# Side-chain preferences of a minibinder against the RsbRD N-terminal domain protein

The target is an RsbT co-antagonist protein RsbRD N-terminal domain-containing protein from Chlorobiaceae, and the sequence used may represent a single domain. Its site is largely helical, with adjoining loops, and mixes hydrophobic and charged side chains.

Target sequence: MSTTWDRVIRENRNEILRRWQEGVLDLFSEKIAPGSPIGAALADGMGMILDGFALGSERCSDGLERVARILAVHPIRPSRSMSMFMHLKTILLSVAPDGADSEACSSRIETLTLEAFDSFMAHREKIYQLKVEEALGRMHMLQRSVQS

Starting 93-residue minibinder: SEAEEELFALVEEILEEKGHDPKPLLELIHALLLYVDRARERAAARGEPDDEDSEGALTARVGMRLIEEELKAKGASDEEIERVRKAYEKATQ

Structure prediction before any mutation:
Amino acid sequence: MSTTWDRVIRENRNEILRRWQEGVLDLFSEKIAPGSPIGAALADGMGMILDGFALGSERCSDGLERVARILAVHPIRPSRSMSMFMHLKTILLSVAPDGADSEACSSRIETLTLEAFDSFMAHREKIYQLKVEEALGRMHMLQRSVQS
Amino acid sequence: SEAEEELFALVEEILEEKGHDPKPLLELIHALLLYVDRARERAAARGEPDDEDSEGALTARVGMRLIEEELKAKGASDEEIERVRKAYEKATQ
Repeated sequence: MSTTWDRVIRENRNEILRRWQEGVLDLFSEKIAPGSPIGAALADGMGMILDGFALGSERCSDGLERVARILAVHPIRPSRSMSMFMHLKTILLSVAPDGADSEACSSRIETLTLEAFDSFMAHREKIYQLKVEEALGRMHMLQRSVQS
Repeated sequence: SEAEEELFALVEEILEEKGHDPKPLLELIHALLLYVDRARERAAARGEPDDEDSEGALTARVGMRLIEEELKAKGASDEEIERVRKAYEKATQ
């Protein structure tokens, strides 16, 4: 009988989430406690992703969006942010029983990574647009003061 | 801090009155406050002035625009947004 990934996750949820949260918090330049507001928010979003891992769901997509937004606000390189899904893959393969479908896991991880990238970039593009608007407003102000 | 608690309470009140879950926006605000704080700490460590052109000040202003857009999308009035802006500016000083 083959083992579904949703069952593997459900049976090992606390260990997977703890290890995954630890890795995501390491992306930040300063140490962030797991119980801090940001640590808790990331854990909640990652839990939503795990709960719908194999099939996806609106809850899984919402979790991706919330995690991606938190990461995109900080100056974390896109490649480092997306590496969280390679870390999840490593964790999942480490807790899975022999004979688990590693190709299905890898395929799902690839899909999640691409979805997370789209969400992360949408948030990062918005932040950049706002920064550009701030810079243009500052340049306009300087030009007026020079010509006045 | 007291300024941060006032900000969170105000956002929660506004969104709950409009029938929205405040948790996602509160999470974003926590992330923004941390980022602003870190940007100011980095500049201070380098001896750079904390003025209107600093990375921290820019980040704080960009953060408020993000908060404002979500509040508008959730039905907050201009008056409610201005109250949040004042509380946010205190929290990021």

The binder meets the site mainly through its second and third helices. All structures and binding outcomes here are computed, not measured. Each round mutates the baseline, meaning the best design so far, and is compared with it.

## 1. E27K/R61Q

Binder Glu27, in helix 2, pairs with target Arg66 and lies near Ala41 and Asp44, while binder Arg61, in helix 3, pairs with target Glu134. Our model suggests that E27K/R61Q greatly hinders recognition of the target. No reliable binding arrangement emerges. Disrupting both salt bridges is a plausible cause, but the mutations' effects cannot be separated.

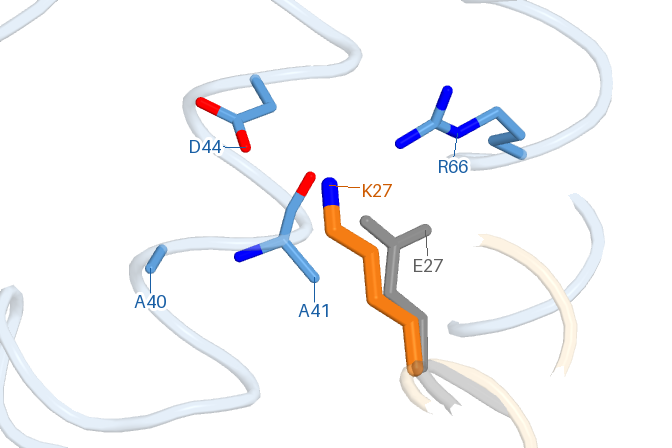
E27K overlaid on the baseline pose, with the old side chain gray, the new one orange, and target Ala40, Ala41, Asp44 and Arg66 blue. Only one of the repeated predictions is pictured each time, with dashes for its possible hydrogen bonds; the discussion ignores those that don't recur across predictions.

## 2. E41R

Binder Glu41, in helix 2, sits near the like charge of target Glu30. With E41R, the predicted hold on the target tightens, and this becomes the baseline. Arg41 makes no lasting contact, but binder Arg38 gains hydrogen bonds to the backbone of target Glu30 and Lys31. Relieving repulsion probably lets the helix settle against this loop.

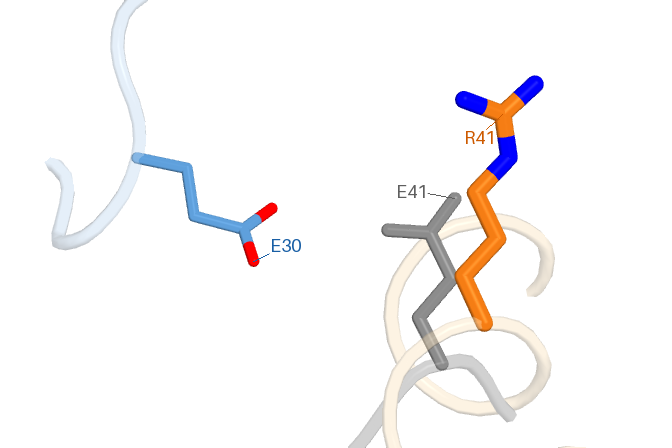
E41R beside target Glu30.

## 3. E69Q

Binder Glu69, in helix 3, forms a salt bridge with target Lys126. E69Q is predicted to make a much worse binder. The variant cannot be placed reliably. Glutamine is similar in size to glutamate, which points to the missing charge.

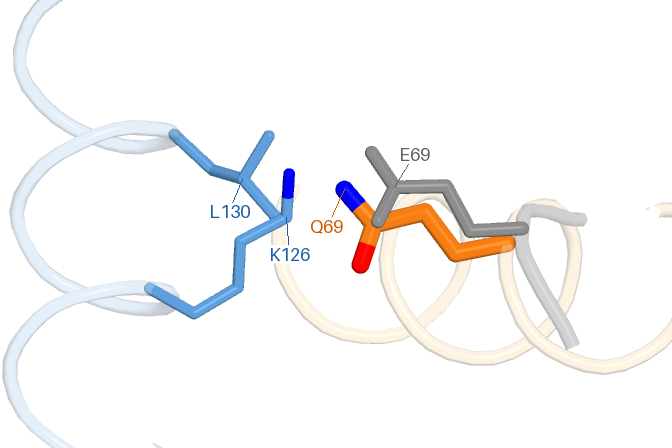
E69Q overlaid on the baseline pose, near target Lys126 and Leu130.

## 4. P24E

Binder Pro24, in helix 2, rests against target Arg66 and makes a backbone hydrogen bond to Arg69. Our model suggests that P24E strongly hinders recognition. Glu24 gains a salt bridge to Arg66, but the bond to Arg69 disappears, as do some contacts farther along the helix. Proline may support a local geometry worth more than the added ion pair.

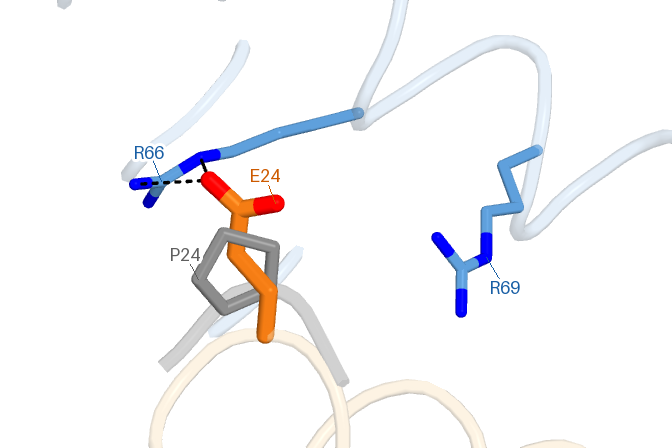
P24E with target Arg66 and Arg69.

## 5. R61N

Binder Arg61 offers its positive charge to target Glu134. With R61N, the modelled hold loosens sharply. Asn61 still touches Glu134 and hydrogen-bonds to it, while hydrogen bonds elsewhere are both gained and lost. A short, neutral donor appears to be a poor substitute for the salt bridge.

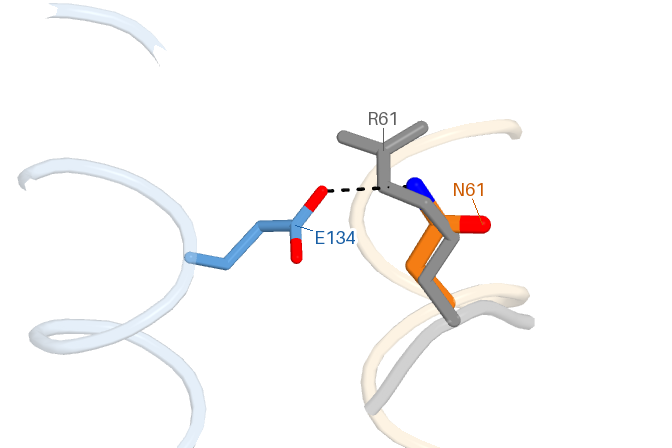
R61N beside target Glu134.

## 6. R61M

The same arginine, partner of target Glu134, now becomes a long, nonpolar methionine. R61M makes for a far worse predicted binder. Met61 only grazes Glu134, the binder shifts, and its Arg38 loses its polar bonds to target Glu30 and Lys31. Length without charge seems insufficient.

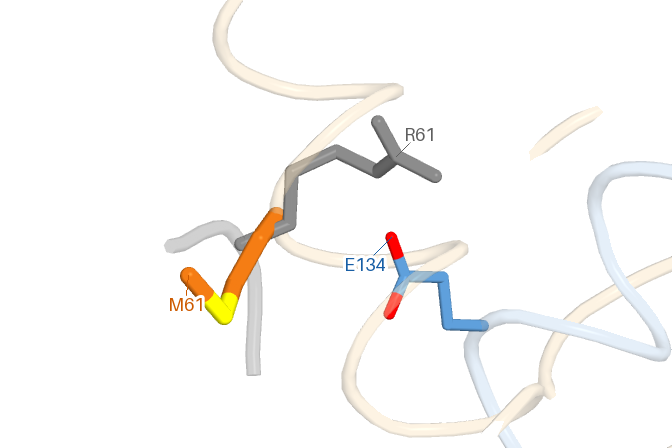
R61M beside target Glu134.

## 7. Y35I

Binder Tyr35, in helix 2, lies against target Val73, His74 and Pro75. Our model suggests that Y35I has little effect on recognition, and the baseline keeps tyrosine. Ile35 retains Val73 and His74 but not Pro75. Nearby packing thins, and binder Arg38 trades one hydrogen bond for another. The aromatic ring seems dispensable when another hydrophobic group covers this patch.

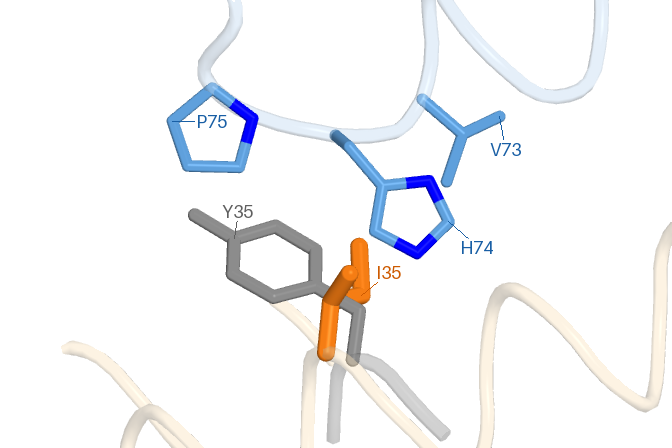
Y35I with target Val73, His74 and Pro75.

## 8. E27H

Binder Glu27 touches target Ala41 and pairs with Arg66, despite the nearby acidic Asp44. With E27H, the computed hold loosens greatly. His27 keeps only Ala41, and binder Lys23 loses its salt bridge to target Asp44. The attraction to Arg66 apparently outweighs any repulsion from Asp44.

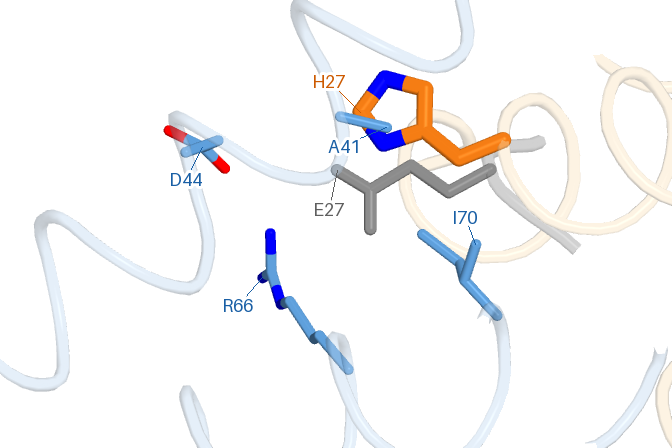
E27H among target Ala41, Asp44, Arg66 and Ile70.

## 9. V62D

Binder Val62, in helix 3, nestles against target Leu130 and Lys131. V62D is expected to make a much worse binder. Asp62 pairs with Lys131, but gives up Leu130 and sits near the negative charge of target Glu134. Lost hydrophobic packing and new repulsion probably outweigh the salt bridge.

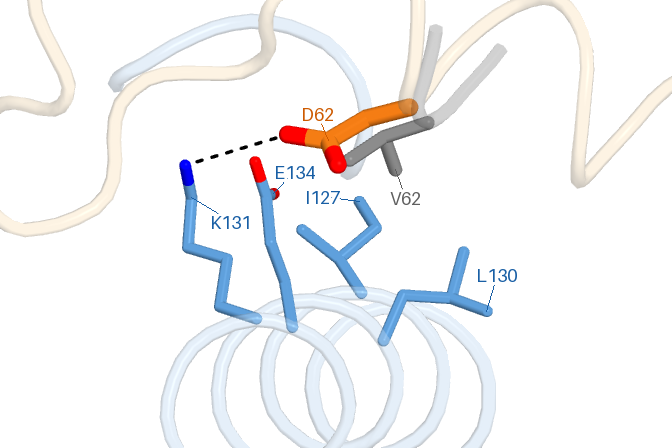
V62D among target Ile127, Leu130, Lys131 and Glu134.

## 10. A31R/D53T

Binder Ala31, in helix 2, fits against target Ile70 and Val73 and makes a backbone hydrogen bond to His74. Binder Asp53, in a loop, pairs with target Arg138. Our model suggests that A31R/D53T severely hinders recognition. No dependable complex results. Arginine may be too large for this space, although removing the Asp53 charge could also be responsible.

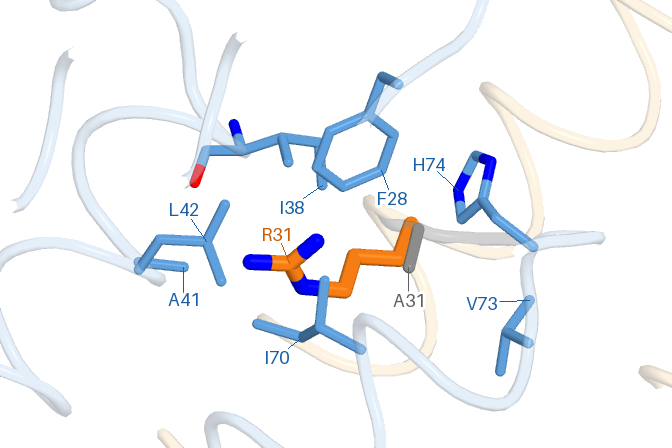
A31R overlaid on the baseline pose, amid target residues including Ile38, Ile70, Val73 and His74.

## 11. R38Q

Binder Arg38, in helix 2, forms a salt bridge with target Glu30 and hydrogen bonds to the backbone of Glu30 and Lys31. With R38Q, the predicted hold tightens, and the mutation joins E41R in the baseline. Gln38 merely rests against Glu30, so the contacts do not explain the gain.

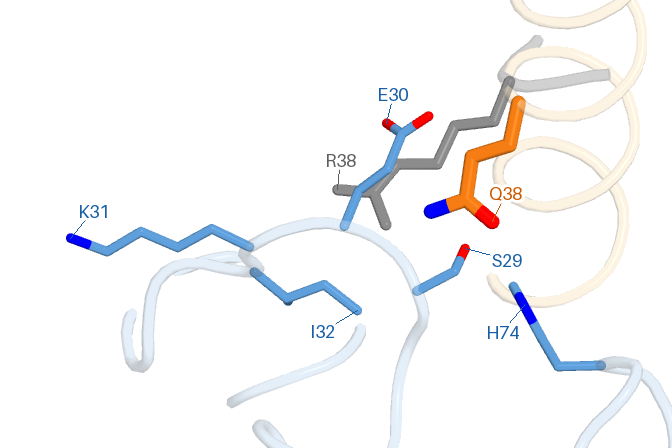
R38Q near target Ser29, Glu30, Lys31, Ile32 and His74.

## 12. E69K

This mutation reverses the charge of binder Glu69, which pairs with target Lys126. E69K makes for a far worse binder in the model. As with glutamine, no trustworthy placement is found. Lysine would face a like charge, and both results suggest that this position needs an acid.

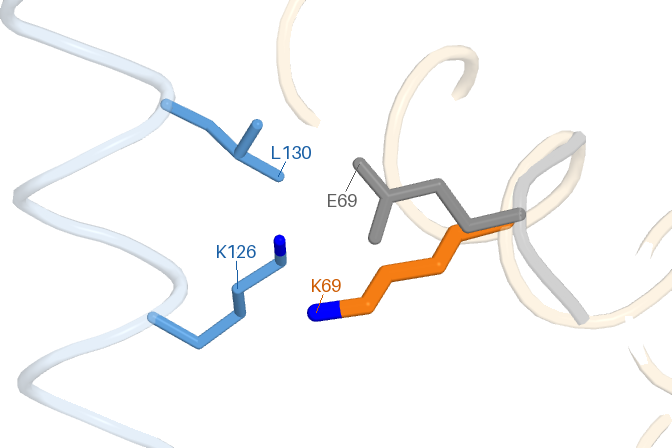
E69K overlaid on the baseline pose, near target Lys126 and Leu130.

## 13. L25W

Binder Leu25, in helix 2, only brushes target Arg69. Our model suggests that L25W greatly hinders recognition. Trp25 engages Arg69 no further, while binder Pro24, His30 and Ala31 lose contacts with target Arg69, Ile38 and Val73, respectively. The bulky ring may disturb how the helix sits.

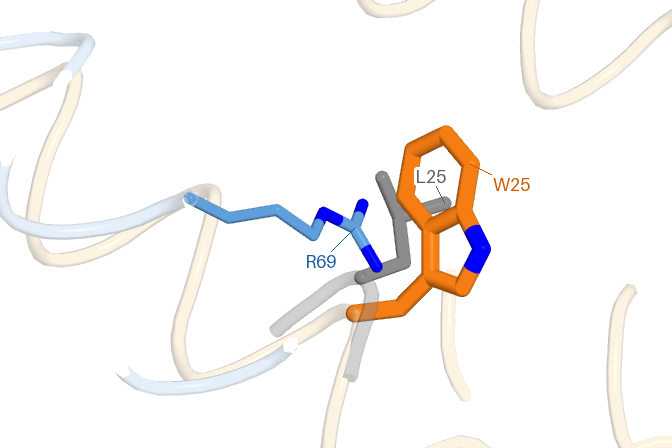
L25W near target Arg69.

## 14. A31S/A39L

Binder Ala31 contacts target Ile70, Val73 and His74, whereas binder Ala39, also in helix 2, has no persistent target partner. With A31S/A39L, the modelled hold tightens, and both mutations enter the baseline. Ser31 keeps alanine's contacts and adds hydrogen bonds to His74 and the Ile70 backbone. Leu39 still lacks a partner, but binder Arg42 gains contacts with target Ser29 and Glu30. A small hydroxyl plausibly suits the snug space at position 31, though neither mutation can be credited alone.

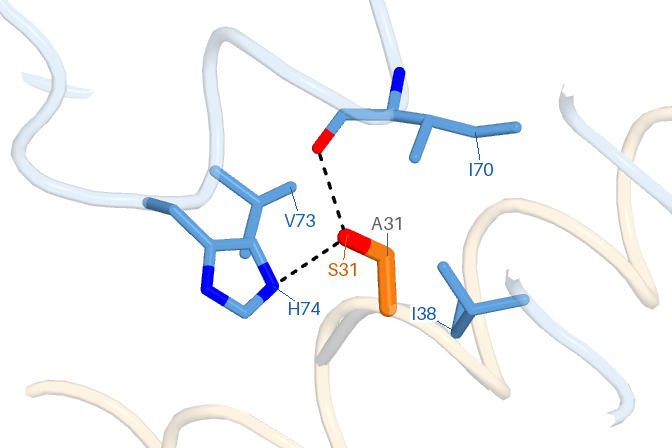
A31S among target Ile38, Ile70, Val73 and His74.

## 15. E27R

Binder Glu27 now touches target Ile70 as well as Ala41, still pairing with Arg66 near Asp44. E27R is predicted to make a much worse binder. Arg27 pairs with Asp44 but approaches the positive Arg66. Binder Lys23 loses its own bridge to Asp44, and binder Pro24 its bond to target Arg69. Arginine seems to compete with Lys23 while adding repulsion.

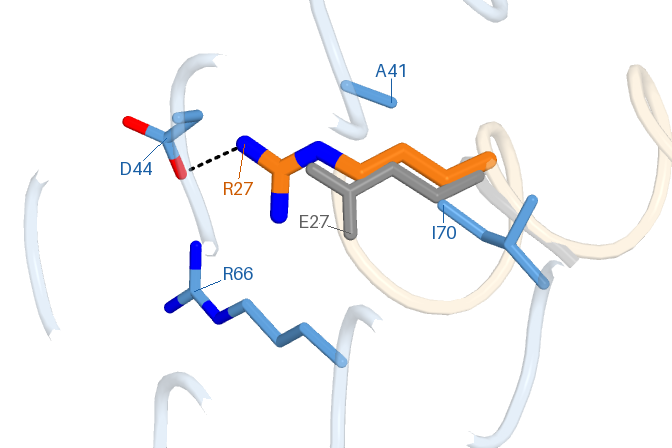
E27R among target Ala41, Asp44, Arg66 and Ile70.

## 16. L28A

Binder Leu28, in helix 2, leans on target Arg69. Our model suggests that L28A strongly hinders recognition. The binder's position becomes uncertain. Alanine is probably too short to supply leucine's packing, which may also support the binder's own fold.

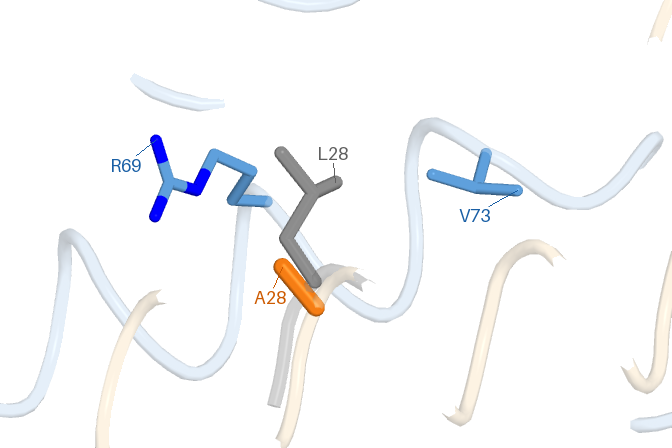
L28A overlaid on the baseline pose, near target Arg69 and Val73.

## What the predictions favor

The best design carries A31S/R38Q/A39L/E41R and is predicted to be a far better binder than the starting design.

Final sequence: SEAEEELFALVEEILEEKGHDPKPLLELIHSLLLYVDQLRRRAAARGEPDDEDSEGALTARVGMRLIEEELKAKGASDEEIERVRKAYEKATQ

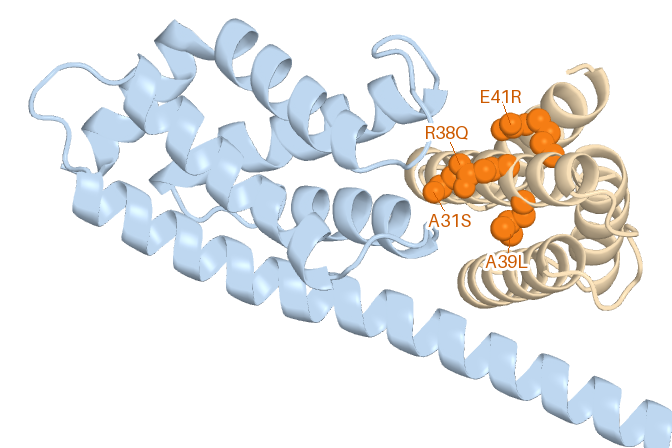
The final complex, with the target pale blue, the binder pale orange and the mutated side chains as orange spheres.

On binder helix 3, the predictions favor a positive charge at 61 for target Glu134, a hydrophobic residue at 62 against Leu130, and an acid at 69 for Lys126.

On helix 2, they favor proline at 24, an acid at 27 facing target Arg66, and leucine's bulk at 28. Position 31 suits a small residue, with serine favored in combination with Leu39, while 35 accepts tyrosine or isoleucine. Near target Glu30, the preferred pair is glutamine at 38 and arginine at 41. In the final complex, binder Arg41 and Arg42 both form salt bridges with that glutamate.

The predictions argue against neutralizing or reversing the charges at binder positions 27 and 69, neutralizing 61, placing tryptophan at 25, and trading the existing fit at 24 or 62 for a new salt bridge.